# A nanobody against riboflavin kinase

An arginine stood out at the binding site on riboflavin kinase from Ignicoccus hospitalis. Set in a loop beside a largely hydrophobic helical surface, it offered a binder a positive charge, a long aliphatic stem and an accessible backbone.

Target sequence: MLAALYYVLKGDPYKALKEDLESLKKAKLLTEDLRITEKGMELIQQLISKPISLKGKVVSGDGEGRYYLSLEGYRRQVREKLGFDPFPGTLNVLLDPTSTEKKSTLMFKRPIILKGFTENGKRYGEVLAFPARVSGVEAALVIPLKTHHPPEIIELISPVELRKALKLKDGDEVEVLVY

Starting nanobody: QVQLVESGGGLVQAGGSLRLSCAASGLIFSNFDMAWFRRAPGKEREFVAAITGRDGDTYYADSVKGRFTISRDHAKNTVSLQMNSLRPEDTAVYYCAAKLQIFPETNFDERRYYYWGQGTRVTVSA

Modelled complex:
């Protein structure tokens, strides 16, 4: 249902499932001629404006975050676009089921695009970034477009080593606010 | 209900200036990217300038760069277009438009602009 609303906003309503469009009409979020209602726009603006609260447990990653964050191509873009110099490493969080579903509302956030680049003869891919806070500490949620992570795993970067700054170990619960 | 109302159009001599204004109601500017488009007689509507909702960055069509300036006032819920060094080819109906800030500003596709004003006419005489 949220995906159908997004397609209407894009001007591509024919890409949405017909049953989802009918559900939106029944909920008075769309008119019969597929225009977004005042109620629908109020909902969208809440989805844009409110931080997304994601909850989960710290897990170990594969260690590749350190390598990718050592690349000047990504580091320069993080400095320019996110306003900080990243600690070379990621915090990985296994989201609870409710937060895994809530993560889909990121479609109503404008991603910061870390463009792909070539460095040392190797091509590196595009990464989506969203400003975030991990228990109040400055961070960004990053989603590489070619990620192999399951949807319940998120990766956070930060100007600090989040595990050390927050005294986190595997299994500890955290809250991530995504803006 | 969302409304966008343009004003400030009129007749001006080439080399002159005009300032267009767009009053917005029923929306919160920080959630929207605002733009000006124009339609000259017999032509398709084209992008002129945009200002983003989140970061306030500005973008201009090549034909107006250096001559036009887009700005906004959050307290008044207005977006403005200062048009300097006007040319006869700037003659058009100018439209204020709004899109949600969730879409990138990569191509200023008019299909992404969900709300539109009715337009204000600008005529630049030789």
């Amino acid at each position: 249902m949220l995906a159908a609303l997004y397609y209407v906003l894009k001007g591509d309503p024919y890409k949405a499932l017909k049953e989802d469009l009918e559900s939106l009409k029944k909920a008075k979020l769309l008119t019969e001629d597929l225009r977004i209602t005042e109620k629908g726009m109020e909902l969208i603006q809440q989805l844009i404006s409110k931080p997304i609260s994601l909850k989960g447990k710290v897990v170990s990653g594969d260690g590749e975050g350190r390598y990718y964050l050592s690349l000047e191509g990504y580091r320069r873009q993080v400095r320019e676009k996110l306003g900080f110099d990243p600690f070379p490493g990621t915090l990985n969080v296994l989201l609870d089921p409710t937060s895994t579903e809530k993560k889909s509302t990121l479609m109503f956030k404008r991603p910061i695009i870390l463009k792909g680049f070539t460095e040392n003869g190797k091509r590196y891919g595009e990464v989506l970034a969203f400003p975030a806070r991990v228990s109040g500490v400055e961070a960004a949620l990053v989603i590489p477009l070619k990620t192999h992570h399951p949807p319940e795993i998120i990766e956070l970067i930060s100007p600090v080593e989040l595990r050390k700054a927050l005294k986190l170990k595997d299994g500890d619960e955290v809250e991530v606010l995504v803006y | 209900q969302v409304q966008l109302v343009e004003s400030g159009g009129g007749l001006v001599q080439a080399g002159g200036s005009l300032r267009l204004s767009c009053a917005a109601s029923g929306l919160i500017f920080s959630n929207f990217d605002m733009a000006w488009f124009r339609r000259a007689p017999g032509k398709e509507r084209e992008f002129v300038a945009a200002i983003t909702g989140r970061d306030g960055d500005t973008y201009y069509a090549d034909s107006v760069k250096g001559r036009f300036t887009i700005s906004r006032d959050h307290a008044k819920n207005t977006v403005s277009l200062q048009m300097n060094s006007l040319r006869p080819e700037d003659t058009a109906v100018y439209y204020c438009a709004a899109k949600l800030q969730i879409f990138p500003e990569t191509n200023f596709d008019e299909r992404r602009y969900y709300y539109w004003g009715q337009g204000t006419r600008v005529t630049v005489s030789a």

The structures and outcomes described here were computed with a structural model, and although plausible, they remain untested. Residues are numbered sequentially along each chain, without an antibody numbering scheme.

The starting nanobody met that arginine, target R110, with D33 in CDR1, R54 in CDR2 and Q101 in CDR3. Its L100, I102 and F103 lay against the target's helices. This design was the first lead, and each mutant was made from the lead of the moment.

## G53S, R54I and P104G

Given G53S, R54I and P104G, the mutant was expected to roughly equal the current lead in binding. Binder R54 had hydrogen-bonded to the backbone of target R110, which an isoleucine side chain cannot do, while G53 and P104 had no steady contacts. The mutant could not be placed reliably, so the tie went unexplained. The lead was kept.

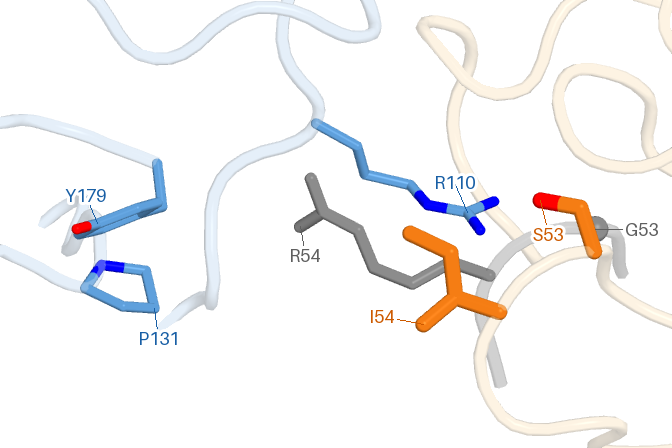
R54I and G53S near target R110, P131 and Y179, with old side chains gray, new ones orange and target residues blue. Each close-up shows one of several predicted models, with close polar atoms joined by dashes; the text counts only contacts that most of the models share.

## L100I, Q101L and I102L

The comparison of L100I, Q101L and I102L with the current lead returned a prediction of weaker binding. Binder L100 had rested on target L9, M41, I44 and I48, Q101 on R110, and I102 on Y6, L9 and F108. No dependable pose emerged. All the new residues were hydrophobic, which suggested that shape mattered as well as oiliness.

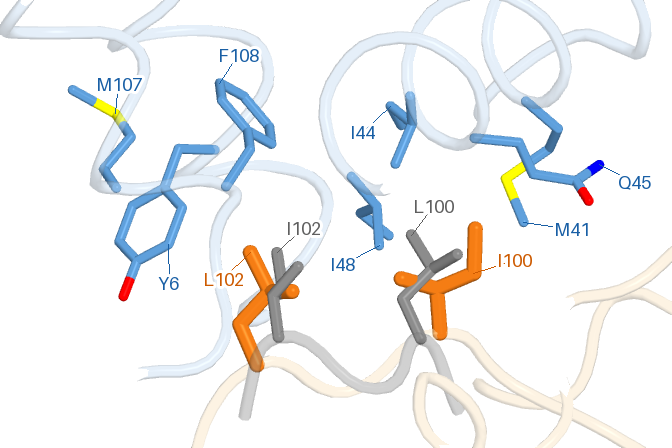
I102L and L100I beside target Y6, M41, I44, I48 and F108.

## I102F, R112F and Y114D

Predicted affinity after I102F, R112F and Y114D stood below that of the current lead. Besides enlarging binder residue 102, the replacements removed the positive charge of R112 near target K10 and put an acid where Y114 had touched target I36. With the new geometry uncertain, their effects could not be separated.

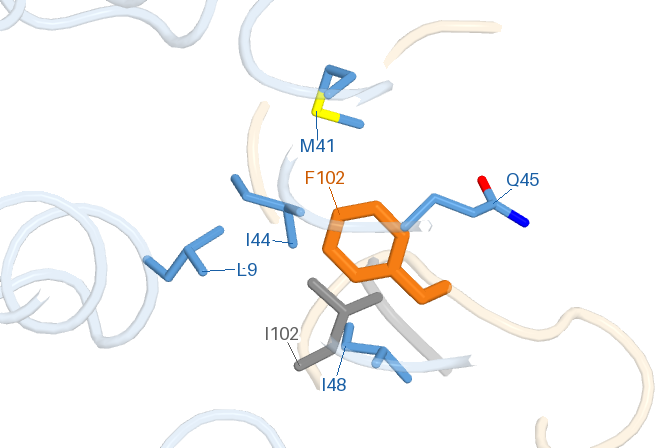
I102F near target L9, M41, I44 and I48, with the old binder laid onto the new pose.

## I102F, F103L and Y114W

The mutant carrying I102F, F103L and Y114W looked, in the model, like a step backward from the current lead. Binder F103 had lain against target Y6 and K10, and Y114 against I36. Losing one ring or enlarging the other may have spoiled the fit, but there was no trustworthy pose to show it.

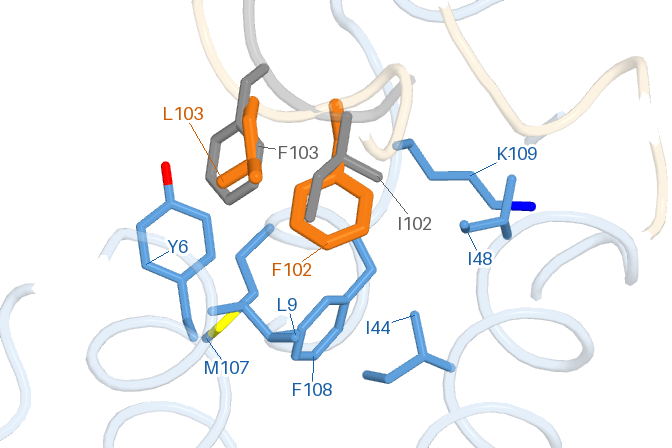
I102F and F103L with target Y6, L9, I44, I48 and F108.

## I102F

Given I102F alone, the mutant was expected to surpass the current lead in binding. The binder's new phenylalanine kept target Y6 and F108, gave up L9, and reached I44, I48 and K109. The backbone of binder I28 also gained a hydrogen bond to target Q45. The larger ring probably spanned this hydrophobic patch more fully, implying that the earlier mutants containing it had suffered from their other replacements. This became the lead.

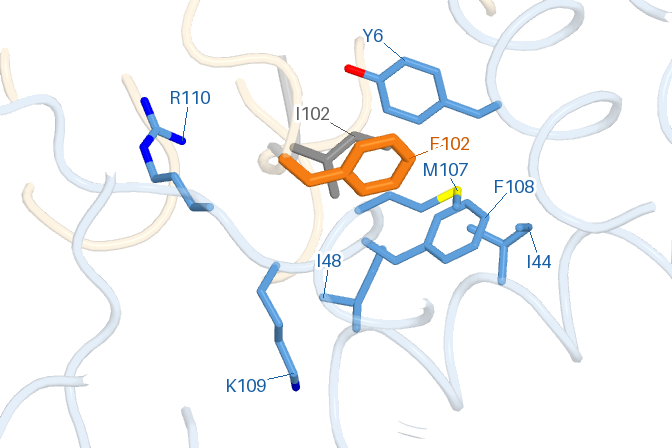
I102F among target Y6, I44, I48, F108 and K109.

## N31D, N107I and R111E

Set against the current lead, N31D, N107I and R111E gave far weaker predicted binding. Binder N31 had hydrogen-bonded to target Q45 and touched I48, R111 had formed a salt bridge with target D12, and N107 had no steady partner. Reversing the charge opposite D12 could have turned attraction into repulsion, although the pose was unresolved and that replacement was not tested alone.

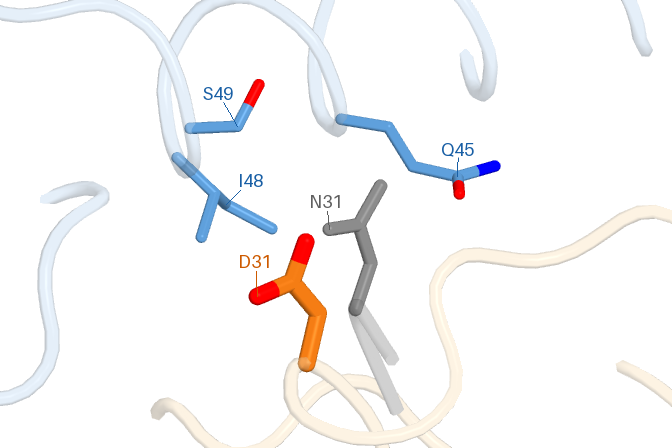
N31D beside target Q45, I48 and S49.

## Y114H

Computed affinity after Y114H fell below that of the current lead. The binder's tyrosine had covered target V8, L9, R35 and I36 and hydrogen-bonded to the I36 backbone. The shorter histidine touched only L9 and M41. Binder F102 and F103 gained some packing, but I28 and Q101 lost backbone hydrogen bonds, and the exchange was apparently unfavorable. Tyrosine stayed.

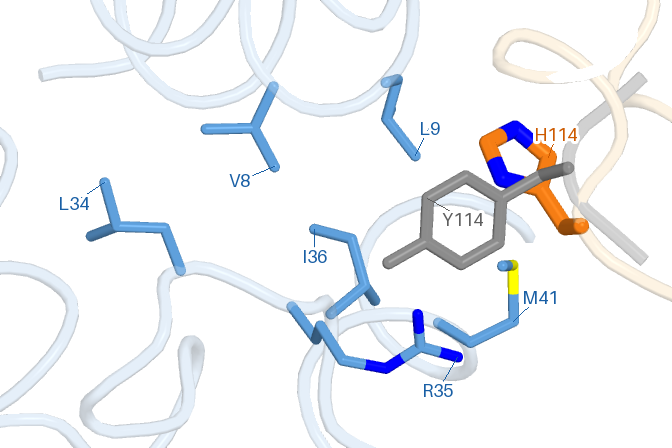
Y114H with target V8, L9, R35, I36 and M41.

## D33Y

In prediction, the D33Y mutant looked like a long step backward from the current lead. Binder D33 had formed a salt bridge with target R110. A bulky, neutral tyrosine cannot supply that pairing, which was the likely cause, though the model settled on no clear arrangement.

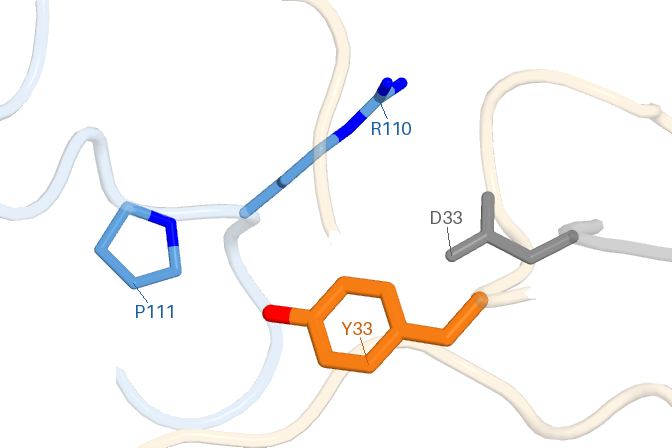
D33Y beside target R110 and P111.

## F103Q, R112Q and Y115L

Given F103Q, R112Q and Y115L, the mutant was expected to fall far short of the current lead in binding. Binder F103 had contacted target Y6, L9 and K10, and Y115 had leaned on M41. The loss of aromatic surface may have outweighed any relief from neutralizing binder R112 near target K10. The new contacts could not be assigned.

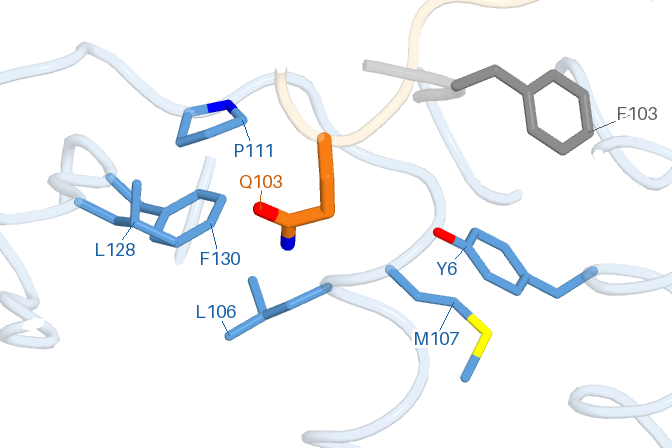
F103Q near target Y6, M107, P111 and F130, with the old binder laid onto the new pose.

## I28N, N31Y and L100I

For I28N, N31Y and L100I, the computed comparison with the current lead came out far worse. Binder I28 and N31 had both hydrogen-bonded to target Q45, the former through its backbone, while L100 had sat among target L9, M41 and I44. CDR1 and CDR3 were thus altered together along one helix, and no reliable pose showed which change mattered.

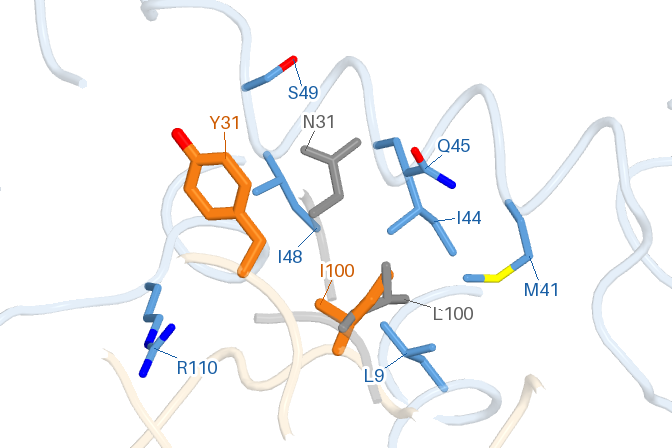
L100I and N31Y with target L9, M41, I44, Q45 and I48.

## F103D

Modelled affinity after F103D stood below that of the current lead. The binder's ring had packed against target Y6, L9 and K10. Aspartate might in principle pair with the lysine, but no convincing pose supported this, and nonpolar contact seemed the more useful contribution.

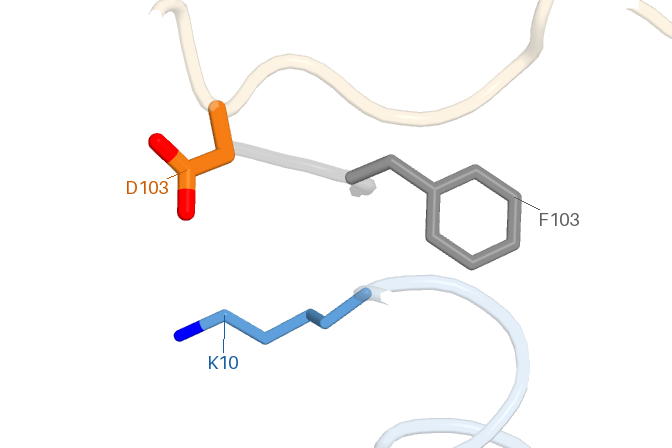
F103D near target K10, with the old binder laid onto the new pose.

## N31F, K99I and Q101M

The mutant with N31F, K99I and Q101M looked like an improvement on the current lead in predicted binding. Binder F31 gave up the hydrogen bond to target Q45 and lay against I48 and R110. M101 exchanged contact with target I48 and a backbone hydrogen bond to R110 for packing on L9 and F108. Binder position 99 had no steady contact before or after.

The pose shifted, bringing binder I28 onto target I48 and S49 and R54 onto P131, while F102 left Y6 and I48. The new nonpolar packing may have helped, but no single replacement could be credited. All were carried forward.

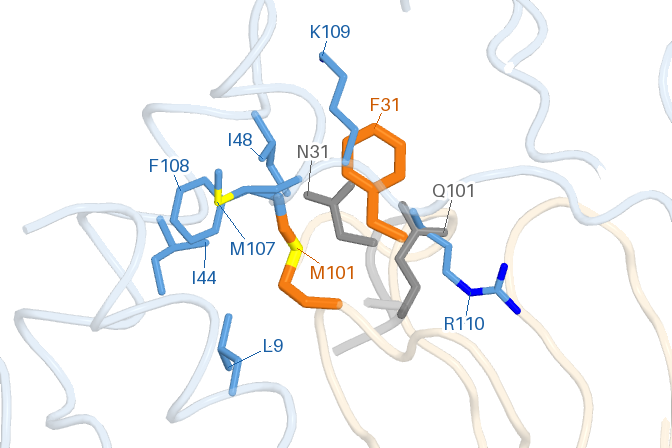
Q101M and N31F with target L9, I48, F108 and R110, the old binder laid onto the new pose.

## D55E, M101K and F103I

Given D55E, M101K and F103I, binding was expected to be much weaker than in the current lead. Binder D55 had formed a salt bridge with target R110, hydrogen-bonded to the I113 backbone and touched K81 and I112, whereas F103 had only grazed K10. Glutamate may have been too long for that network, or lysine unwelcome against target L9 and F108. An uncertain pose left the question open.

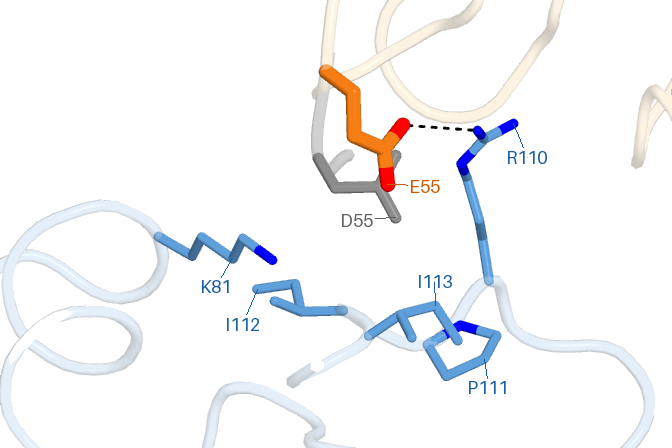
D55E among target K81, R110, I112 and I113.

## S30D, N107I and Y114H

Compared with the current lead, S30D, N107I and Y114H returned a prediction of stronger binding. Binder positions 30 and 107 made no steady contact in either form. H114 touched target M41, relinquishing the tyrosine's packing on R35 and I36 and its hydrogen bond, and binder R112 gained contact with target G11. These contacts did not explain the gain, especially as Y114H alone had fared worse in an earlier lead. The mutant became the new lead.

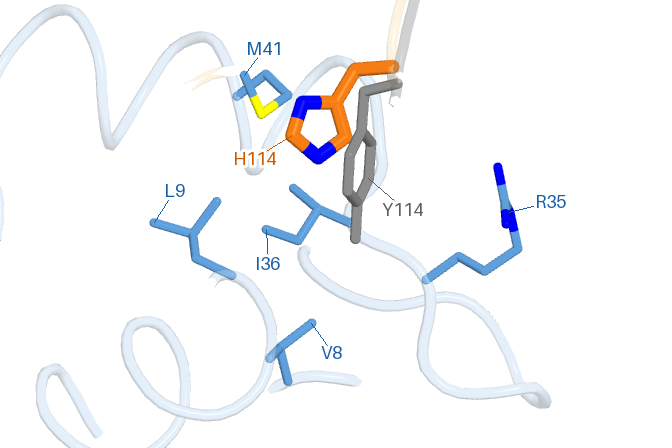
Y114H beside target V8, L9, R35, I36 and M41.

## M101Q

Predicted affinity after M101Q stood about level with that of the current lead. The binder's methionine had touched target Y6, L9 and F108; glutamine kept L9 and hydrogen-bonded to the M107 backbone. A polar bond seemed to compensate for lost packing, so methionine appeared dispensable, though it was retained.

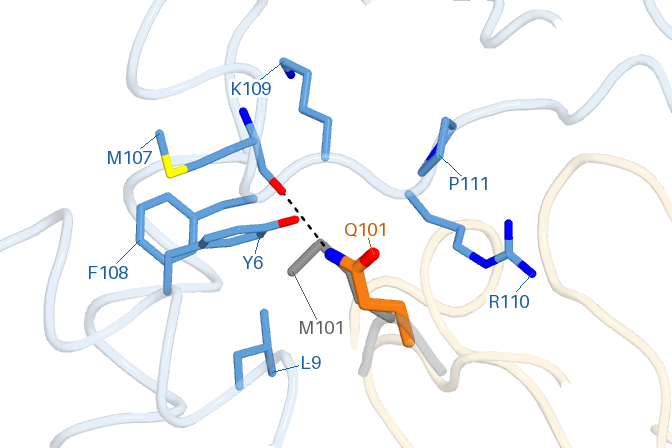
M101Q with target Y6, L9, M107 and F108.

## I28N

The I28N mutant looked, as modelled, like a severe setback from the current lead. Binder I28 had packed against target Q45 and S49, with a backbone hydrogen bond to Q45, which asparagine merely brushed. The pose shifted, and binder F31 and R54 lost their packing on target R110. The isoleucine had probably helped to position the wider interface.

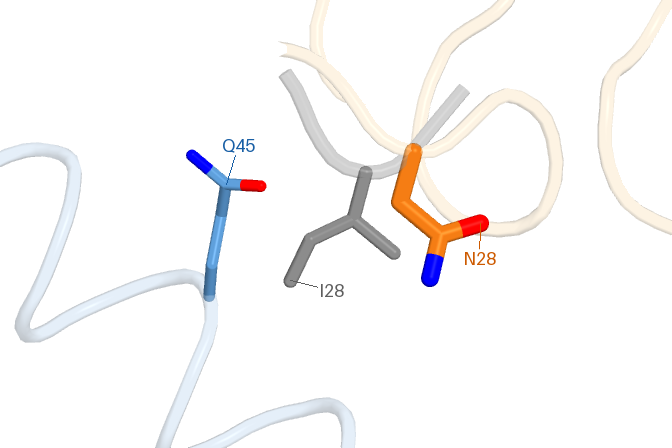
I28N near target Q45, with the old binder laid onto the new pose.

## M101E

Given M101E, the mutant was expected to fall far short of the current lead in binding. No secure pose was found, but binder M101 had occupied a hydrophobic patch of target Y6, L9 and F108. Since the similarly sized glutamine had been tolerated, the cost of burying a charge was the likeliest explanation.

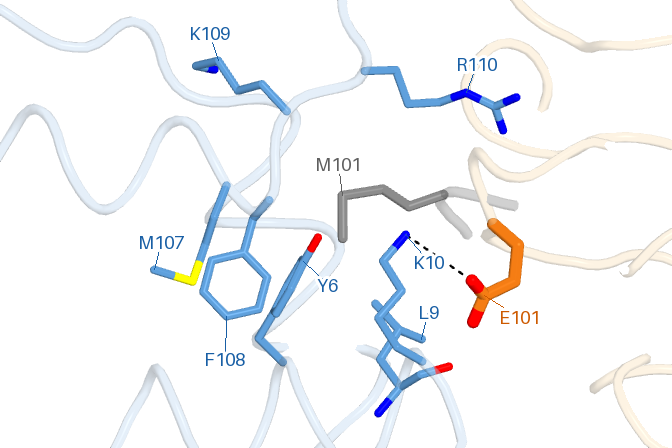
M101E among target Y6, L9, K10 and F108.

## H114M

The computed comparison of H114M with the current lead came out about even. Methionine kept the histidine's contact with target M41 and added L9 and I36. Elsewhere, binder F102 regained target Y6 and L9, while F32 lost Q45 and M101 lost Y6. The rearranged packing brought no evident advantage, and histidine stayed.

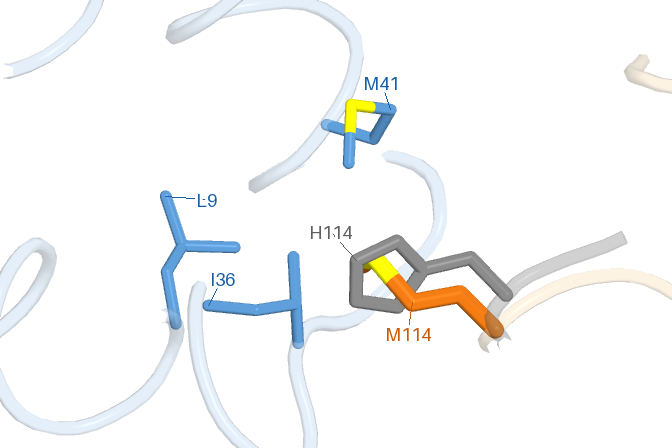
H114M beside target L9, I36 and M41.

## R54W

Modelled affinity after R54W stood far below that of the current lead. Binder R54 had hydrogen-bonded to the backbones of target R110 and Y179 and lain along R110, I112 and P131. The mutant's placement was doubtful. Because R54I had been tolerated in an early combination, the loss may have reflected tryptophan's rigid bulk, or a dependence on arginine that grew with its contacts.

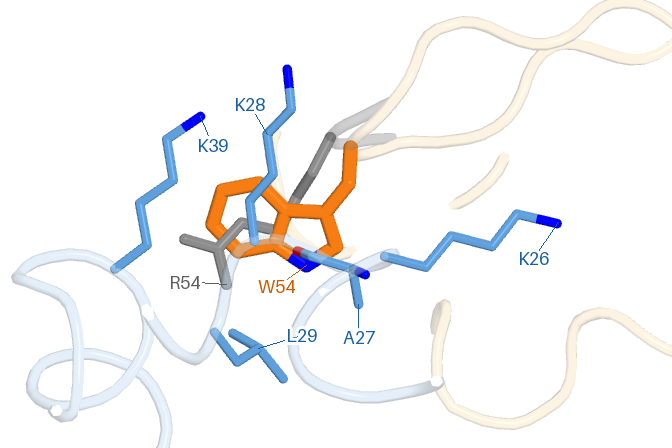
R54W near target K26, A27, K28, L29 and K39, with the old binder laid onto the new pose.

## The resulting design and the target's preferences

The best design was the lead that emerged with S30D, N107I and Y114H, and it also carried N31F, K99I, Q101M and I102F. It was predicted to bind far better than the starting nanobody, with moderate confidence in the modelled interface.

Final nanobody: QVQLVESGGGLVQAGGSLRLSCAASGLIFDFFDMAWFRRAPGKEREFVAAITGRDGDTYYADSVKGRFTISRDHAKNTVSLQMNSLRPEDTAVYYCAAILMFFPETIFDERRYHYWGQGTRVTVSA

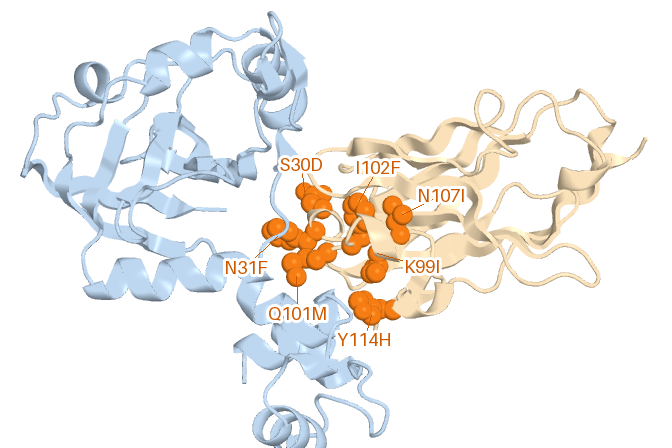
The final complex, with the target pale blue, the binder pale orange and side chains that differ from the start as orange spheres.

Around target R110, the predictions favored complementary charge and backbone hydrogen bonding. Binder D33 and D55 paired with the arginine, R54 held its backbone, and D57 formed salt bridges with target K81 and K115.

Along the helices and target F108, they favored nonpolar side chains: binder I28, F31 and F32 around target Q45 and I48, L100 against L9, M41 and I44, and the rings of F103 and Y115 on K10 and M41. Binder position 101 accepted uncharged methionine or glutamine. Phenylalanine was preferred at 102 when introduced, although it held no steady contact in the final model. The preference at 114 seemed to depend on context, with histidine and methionine about equal at the end.

The clearest things to avoid in the binder, as predicted from single replacements, were bulky aromatics in place of D33 or R54, a small polar residue at 28, and negative charge at 101 or 103.